The target is a UPF0033 domain-containing protein from Pyrodictium delaneyi.

Target sequence: MAQQGEVVDLRGKICPEPYVRAMKLLEQAPKGSVLRIVMDSWRRVIMLVSAVKALGMKVDVAKHDEKSFLITIEKSVEEKKEKS

Starting antibody Fv, with heavy (HC) and light (LC) chains each numbered sequentially: VH: EVQLQQSGPELVQPGASVKISCKTSGYDMTYFFTHWVKQSHGKSLEWIGGIFPYRGPTSYKQSFKDKATLTVDKSSSTAYMELNSLTSEDSAVYYCATDLGEYWGQGTLVTVSA VL: DILLTQSPAILSVSPGERVSFSCRASQSVEIFLHWFQQRINGSPRLLIEYATELLSGIPSRFSGSGSGTDFTLTINSVESEDIADYYCQQTFSKPYTFGSGTKLEIK

All structures and effects on binding described here are computed, not measured.

## Candidate 1

HC Phe32, in CDR-H1, lies against the target's Tyr19, Val20 and Met47. What does F32I do?

Result: It scores below the starting design, which remains the incumbent. Ile32 reaches only Tyr19. Despite new contacts elsewhere, the smaller side chain probably covers this hydrophobic patch less well.

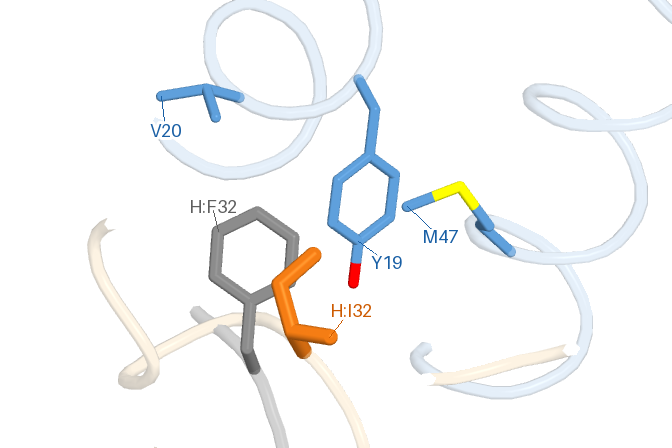
HC F32I beside target Tyr19, Val20 and Met47, with the old side chain gray, the new one orange and target residues blue. Dashes in these pictures mark polar contacts in a single prediction; the text goes by what most predictions agree on, which may be fewer bonds.

## Candidate 2

HC Thr58, in CDR-H2, has no consistent contact with the target. How does T58Y fare?

Result: The mutation is predicted to be tolerated, but is not kept. The larger tyrosine finds no partner either.

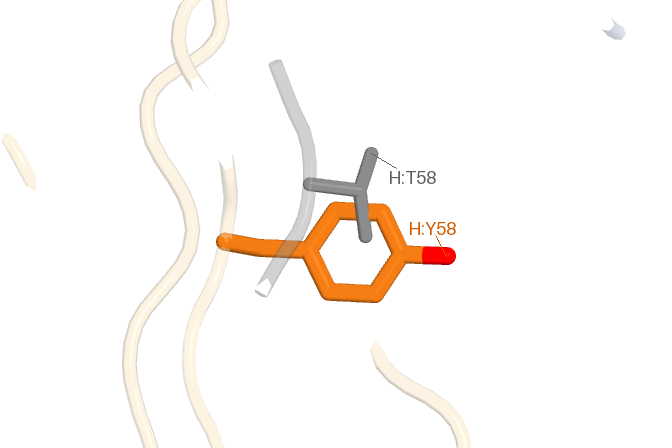
HC T58Y, with no target residue near enough to draw.

## Candidate 3

HC Asp99 and Leu100 in CDR-H3, and LC Leu54 in CDR-L2, all lack steady target contacts. What follows from combining HC D99G, HC L100E and LC L54S?

Result: Predicted affinity rises, and this becomes the incumbent. Only Glu100 engages the target, at Met47. Moving an acid from position 99 to 100 may suit a surface that carries Arg43, but no single mutation can be credited.

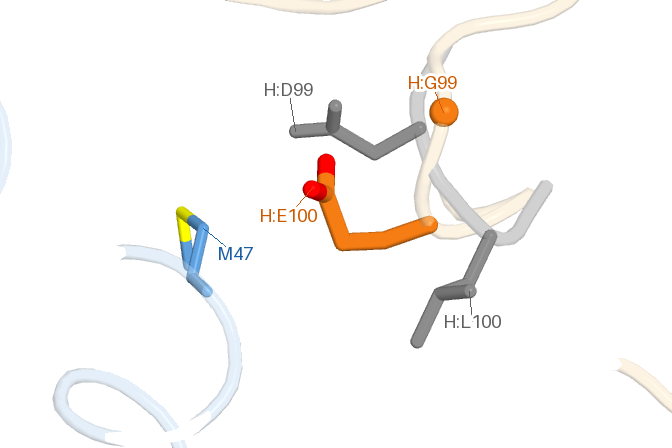
HC L100E and D99G with target Met47.

## Candidate 4

HC Phe32 covers target Tyr19, Val20 and Met47, HC Tyr54 in CDR-H2 meets Glu27 and Leu55, and LC Glu53 has no steady partner. How do HC F32W, HC Y54S and LC E53Q compare?

Result: The set is disfavored by the calculation and dropped. Trp32 misses Val20, Ser54 only grazes Glu27, and Gln53 brushes Trp42. HC Arg55 also loses a salt bridge to target Glu79. Poorer packing at either HC site could outweigh the contacts gained elsewhere.

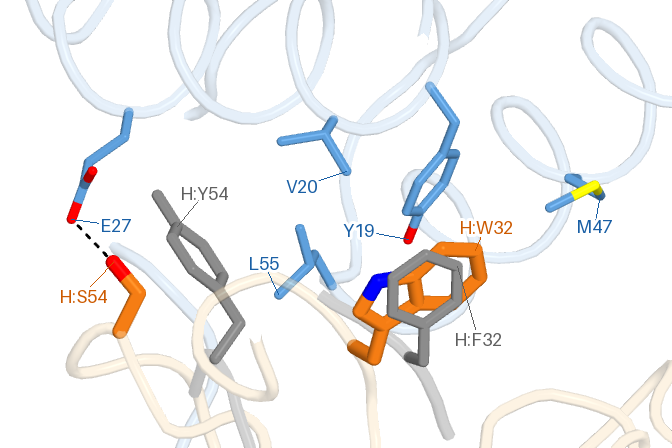
HC F32W and Y54S with target Tyr19, Val20, Glu27, Met47 and Leu55.

## Candidate 5

HC Phe33 in CDR-H1 rests on target Ala54, HC Tyr54 on Glu27 and Leu55, and HC Glu100 on Met47. What happens with F33Y, Y54S and E100K?

Result: The candidate scores far below the incumbent and is discarded. Tyr33 has no steady contact, Ser54 and Lys100 keep only faint ones, and HC Phe32 loses Val20 and Met47. Lost packing and a positive charge toward target Arg43 are both plausible causes.

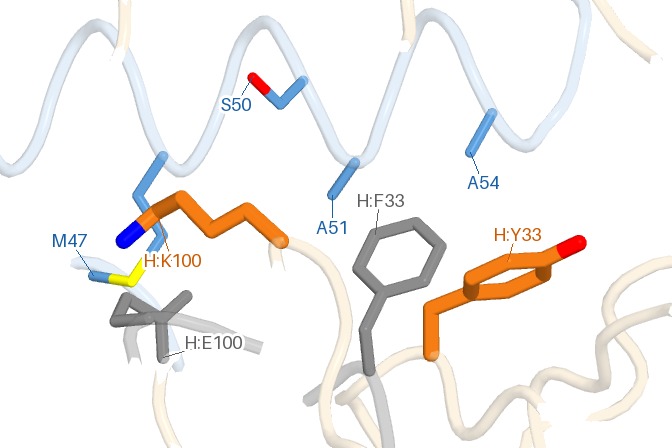
HC F33Y and E100K with target Met47, Ser50, Ala51 and Ala54.

## Candidate 6

HC Tyr54 spans target Glu27 and Leu55. What is the effect of Y54L alone?

Result: Predicted affinity falls, so tyrosine stays. Leu54 retains Glu27 but not Leu55, and HC Glu100 and LC Tyr50 lose Met47 and Trp42, respectively. Spanning this site seems to take the reach of an aromatic ring.

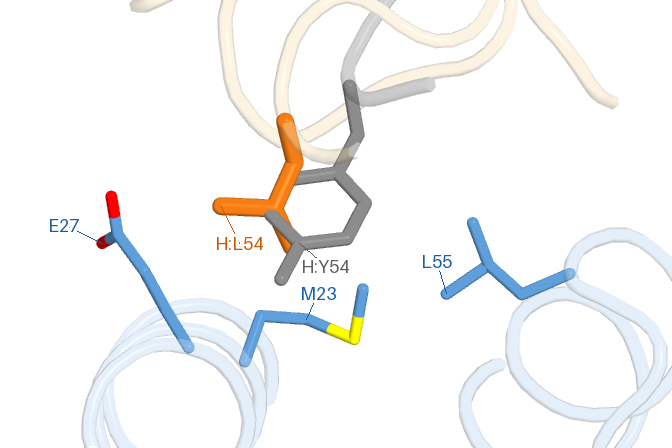
HC Y54L with target Met23, Glu27 and Leu55.

## Candidate 7

HC Phe32 touches target Tyr19, Val20 and Met47, HC Tyr54 touches Glu27 and Leu55, and HC Ser59 in CDR-H2 touches Ser84. Where do F32Y, Y54F and S59T leave the design?

Result: It scores level with the incumbent, which stands. Phe54 keeps both partners and adds Met23, while Tyr32 loses Met47, Thr59 loses Ser84, and the bridge from HC Arg55 to Glu79 disappears. Similar rings appear acceptable at 32 and 54, although gains and losses may cancel.

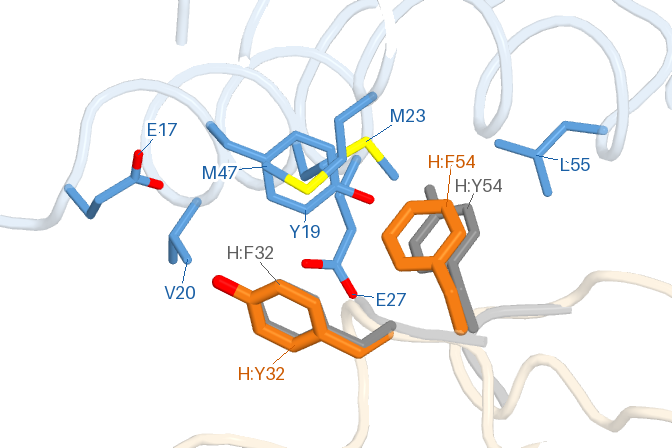
HC F32Y and Y54F with target Glu17, Tyr19, Val20, Met23, Glu27, Met47 and Leu55.

## Candidate 8

LC Ile31, in CDR-L1, leans on target Trp42. What does the polar replacement I31N do?

Result: It is predicted to be advantageous and is carried forward. Asn31 only skims Trp42, while HC Phe33 gains Ser50. The local contacts do not explain the gain, though a small adjustment in how the Fv sits might.

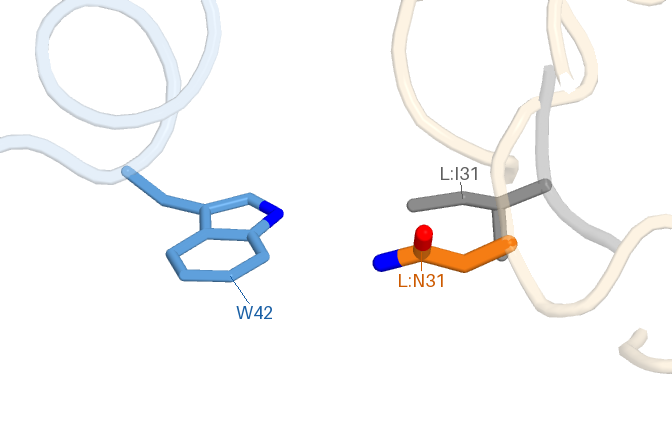
LC I31N with target Trp42.

## Candidate 9

Next door, LC Phe32 contacts target Ile46. How does F32V fare?

Result: The calculation disfavors it, and phenylalanine is retained. Val32 has no steady contact, and HC Phe33 loses Ser50. Valine is probably too short to reach the helix.

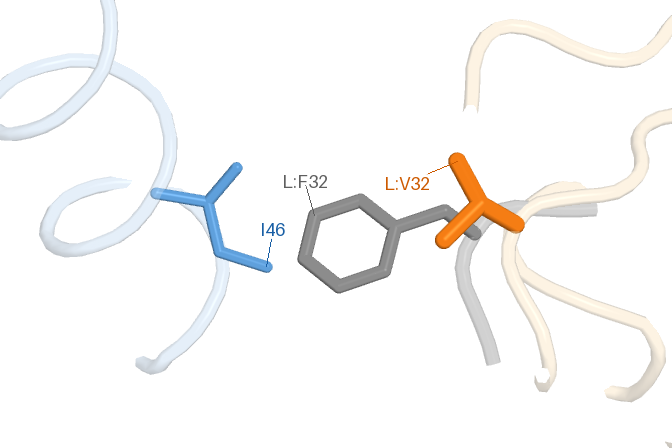
LC F32V with target Ile46.

## Candidate 10

HC Phe33 now sits over target Ser50, Ala51 and Ala54. What does F33Y do by itself?

Result: Predicted affinity falls sharply, and the mutation is rejected. Tyr33 makes only glancing contact with Ser50 and Ala54. These small residues let a ring approach the helix closely, likely leaving no room for a hydroxyl. This mutation could also account for much of the loss in candidate 5.

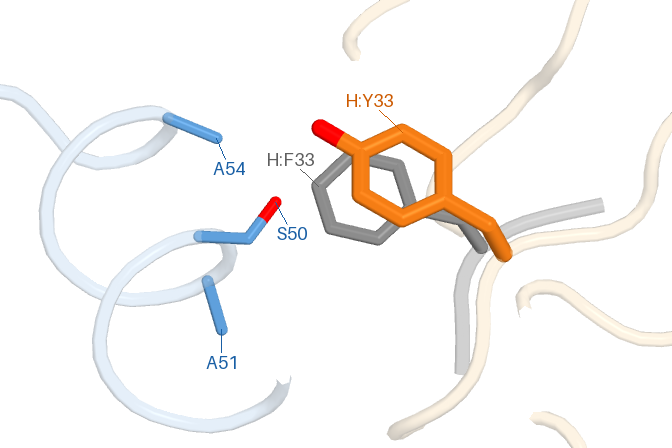
HC F33Y with target Ser50, Ala51 and Ala54.

## Candidate 11

LC Glu49, a framework residue, forms a salt bridge with target Arg43. What comes of E49K?

Result: It is predicted to be severely damaging and is not kept. Lys49 puts a positive charge beside Arg43, and HC Glu102 loses its own bridge to that arginine. Repulsion replacing attraction is the likely cause.

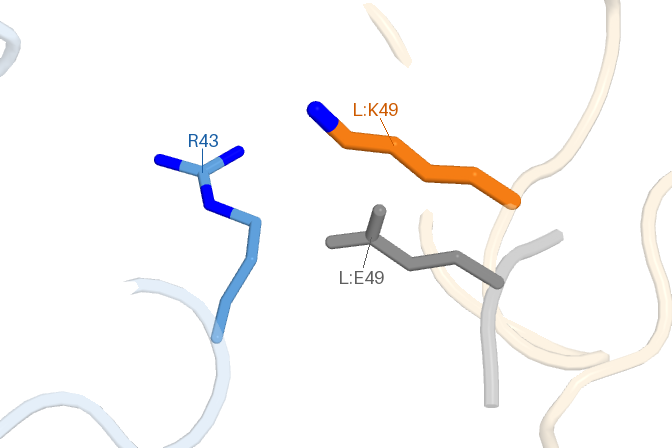
LC E49K with target Arg43.

## Candidate 12

HC Gly56, in CDR-H2, brushes target Lys81. Does G56D change the prediction?

Result: Predicted affinity is essentially unchanged, as is the incumbent. Asp56 forms no lasting pair with Lys81, perhaps because that target loop is mobile.

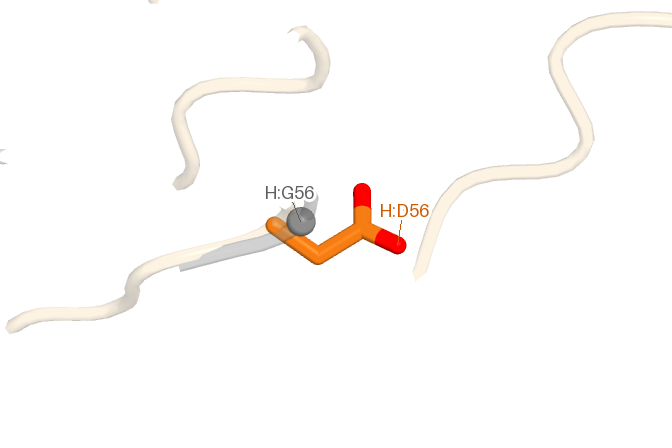
HC G56D, with no target residue close enough to show.

## Candidate 13

HC Phe52, in CDR-H2, nestles against target Ala51 and Leu55. How does F52L compare?

Result: It scores above the incumbent and replaces it. Leu52 keeps both partners, and HC Pro57 gains contact with Leu55. The smaller hydrophobe may let the loop settle closer to the helix.

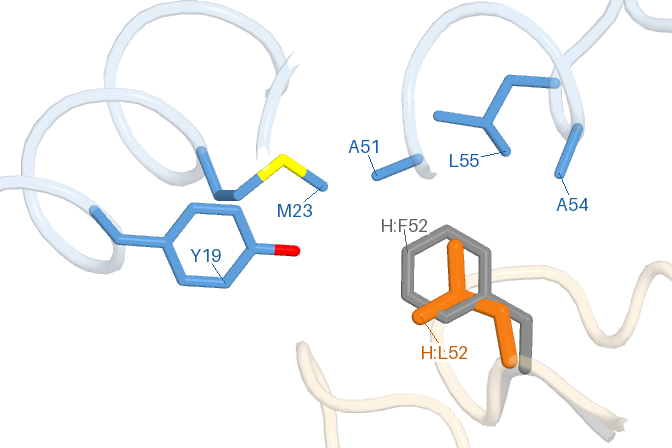
HC F52L with target Tyr19, Met23, Ala51, Ala54 and Leu55.

## Candidate 14

HC Ser59 lightly touches target Glu82 and Ser84. What does S59D do?

Result: The calculation finds it tolerated, without grounds to adopt it. Asp59 has no steady partner. HC Tyr54 gains Met23 and a hydrogen bond to Glu79, with no net predicted benefit.

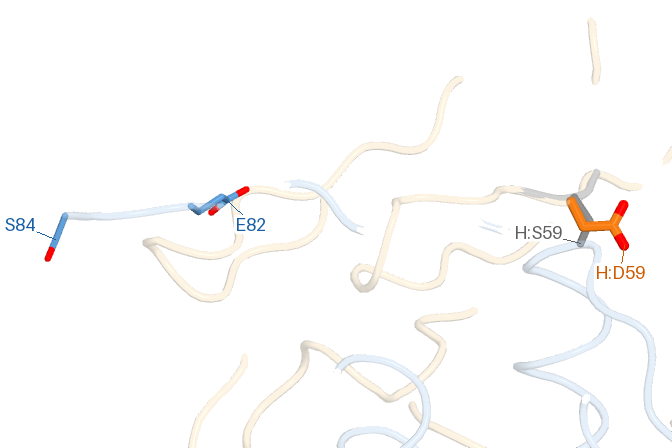
HC S59D with target Glu82 and Ser84.

## Candidate 15

HC Arg55 touches target Leu55 and pairs with Glu79, though it lies near the like-charged Lys75. HC Pro57 meets Ala54, Leu55 and Lys81, and HC Glu100 meets Arg43 and Met47. What follows from R55E, P57N and E100W?

Result: The combination is strongly disfavored and set aside. The pose shifts: Glu55 merely grazes Lys81, Asn57 keeps Leu55 and hydrogen-bonds to the Lys80 backbone, and Trp100 retains only Met47. New contacts with Lys83 apparently cannot offset the lost salt bridge and helix packing, but the mutations' shares are unknown.

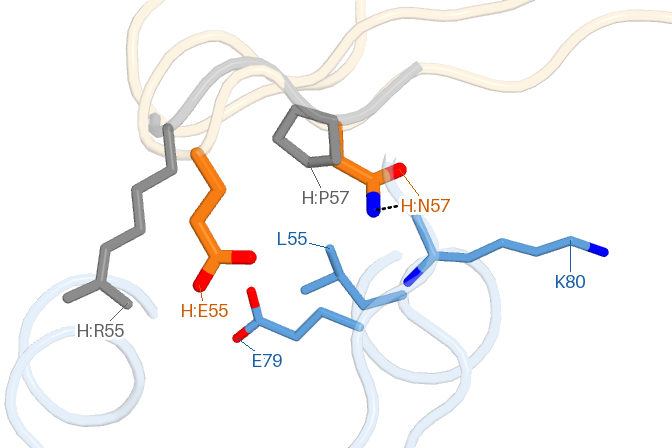
HC P57N and R55E with target Leu55, Glu79 and Lys80, the old binder laid onto the new pose.

## Candidate 16

HC Gly56 has no steady partner, HC Pro57 touches target Ala54, Leu55 and Lys81, and LC Tyr50 in CDR-L2 covers Trp42, Arg43 and Ile46. How do HC G56L, HC P57D and LC Y50F fare?

Result: They score far below the incumbent, which stays. Leu56 finds no partner, Asp57 keeps only Leu55, and Phe50 trades Trp42 and Arg43 for Ser50. HC Phe33 also loses Ser50 and Ala51. Replacing glycine and proline may reshape CDR-H2, though the missing tyrosine hydroxyl could matter too.

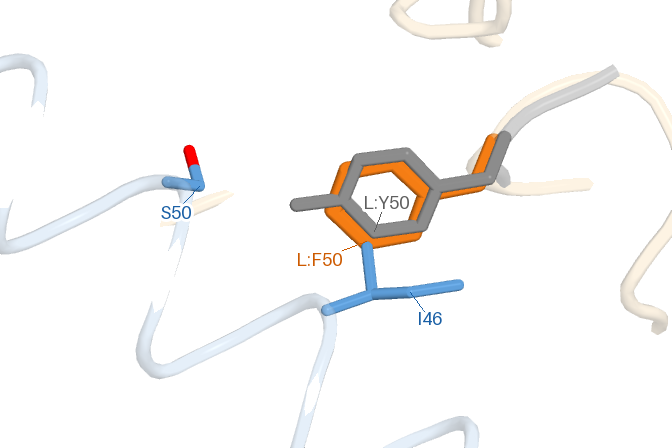
LC Y50F with target Ile46 and Ser50, the old binder laid onto the new pose.

## Candidate 17

HC Tyr31, in CDR-H1, lies along target Val20, Met23 and Lys24, and hydrogen-bonds to Glu27 and, through backbone, to Tyr19. HC Glu100 touches Arg43 and Met47, and LC Tyr50 touches Trp42, Arg43 and Ile46. What do HC Y31Q, HC E100Y and LC Y50D do?

Result: Predicted affinity falls steeply, and the incumbent stands. The complex cannot be modelled reliably, so new contacts are unknown. Removing two well-connected rings and an acid together may leave too little to anchor the Fv.

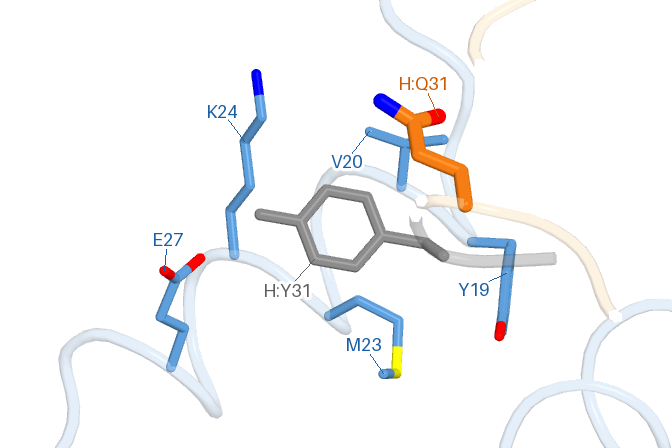
HC Y31Q with target Tyr19, Val20, Met23, Lys24 and Glu27, the variant laid onto the earlier design's pose.

## The final design

Candidate 13 is the overall best, carrying HC F52L, D99G and L100E with LC I31N and L54S. It scores far above the starting design, and its interface is modelled with confidence.

Final sequence: VH: EVQLQQSGPELVQPGASVKISCKTSGYDMTYFFTHWVKQSHGKSLEWIGGILPYRGPTSYKQSFKDKATLTVDKSSSTAYMELNSLTSEDSAVYYCATGEGEYWGQGTLVTVSA VL: DILLTQSPAILSVSPGERVSFSCRASQSVENFLHWFQQRINGSPRLLIEYATESLSGIPSRFSGSGSGTDFTLTINSVESEDIADYYCQQTFSKPYTFGSGTKLEIK

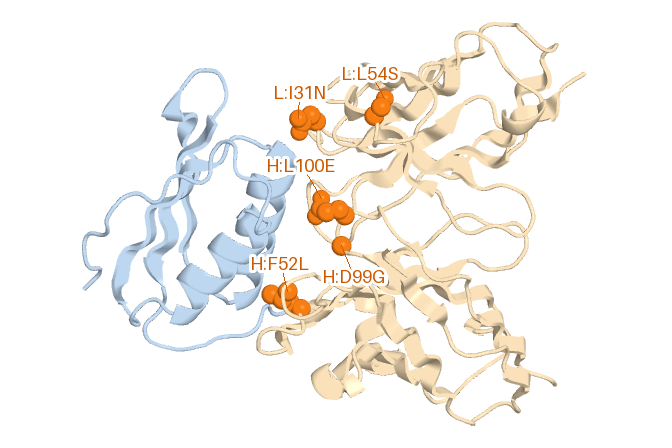
The final complex, with the target pale blue, the binder pale orange and side chains that differ from the start as orange spheres.

## What this target wants

The predictions favor hydrophobic side chains fitted closely to the target's helices. HC Tyr31 and Phe32 cover the stretch from Tyr19 to Glu27, with Phe32 also reaching Met47, although Tyr31 is never varied alone. Around target Ser50 to Leu55, the preferences are phenylalanine at HC 33, leucine over phenylalanine at HC 52, and an aromatic ring at HC 54. HC Arg55 and Pro57 border this patch in the best model.

Target Arg43 favors acidic neighbors: LC Glu49 and HC Glu102 form salt bridges with it, and HC Glu100 lies against it. LC Phe32 and Tyr50 cover Trp42 and Ile46, while LC 31 scores better as asparagine than as isoleucine.

The calculations argue most strongly against a positive charge at LC 49 and a hydroxyl on the HC 33 ring, and also against aliphatic replacements at HC 32, HC 54 and LC 32. The single mutations tried at HC 56, 58 and 59 offer no predicted gain.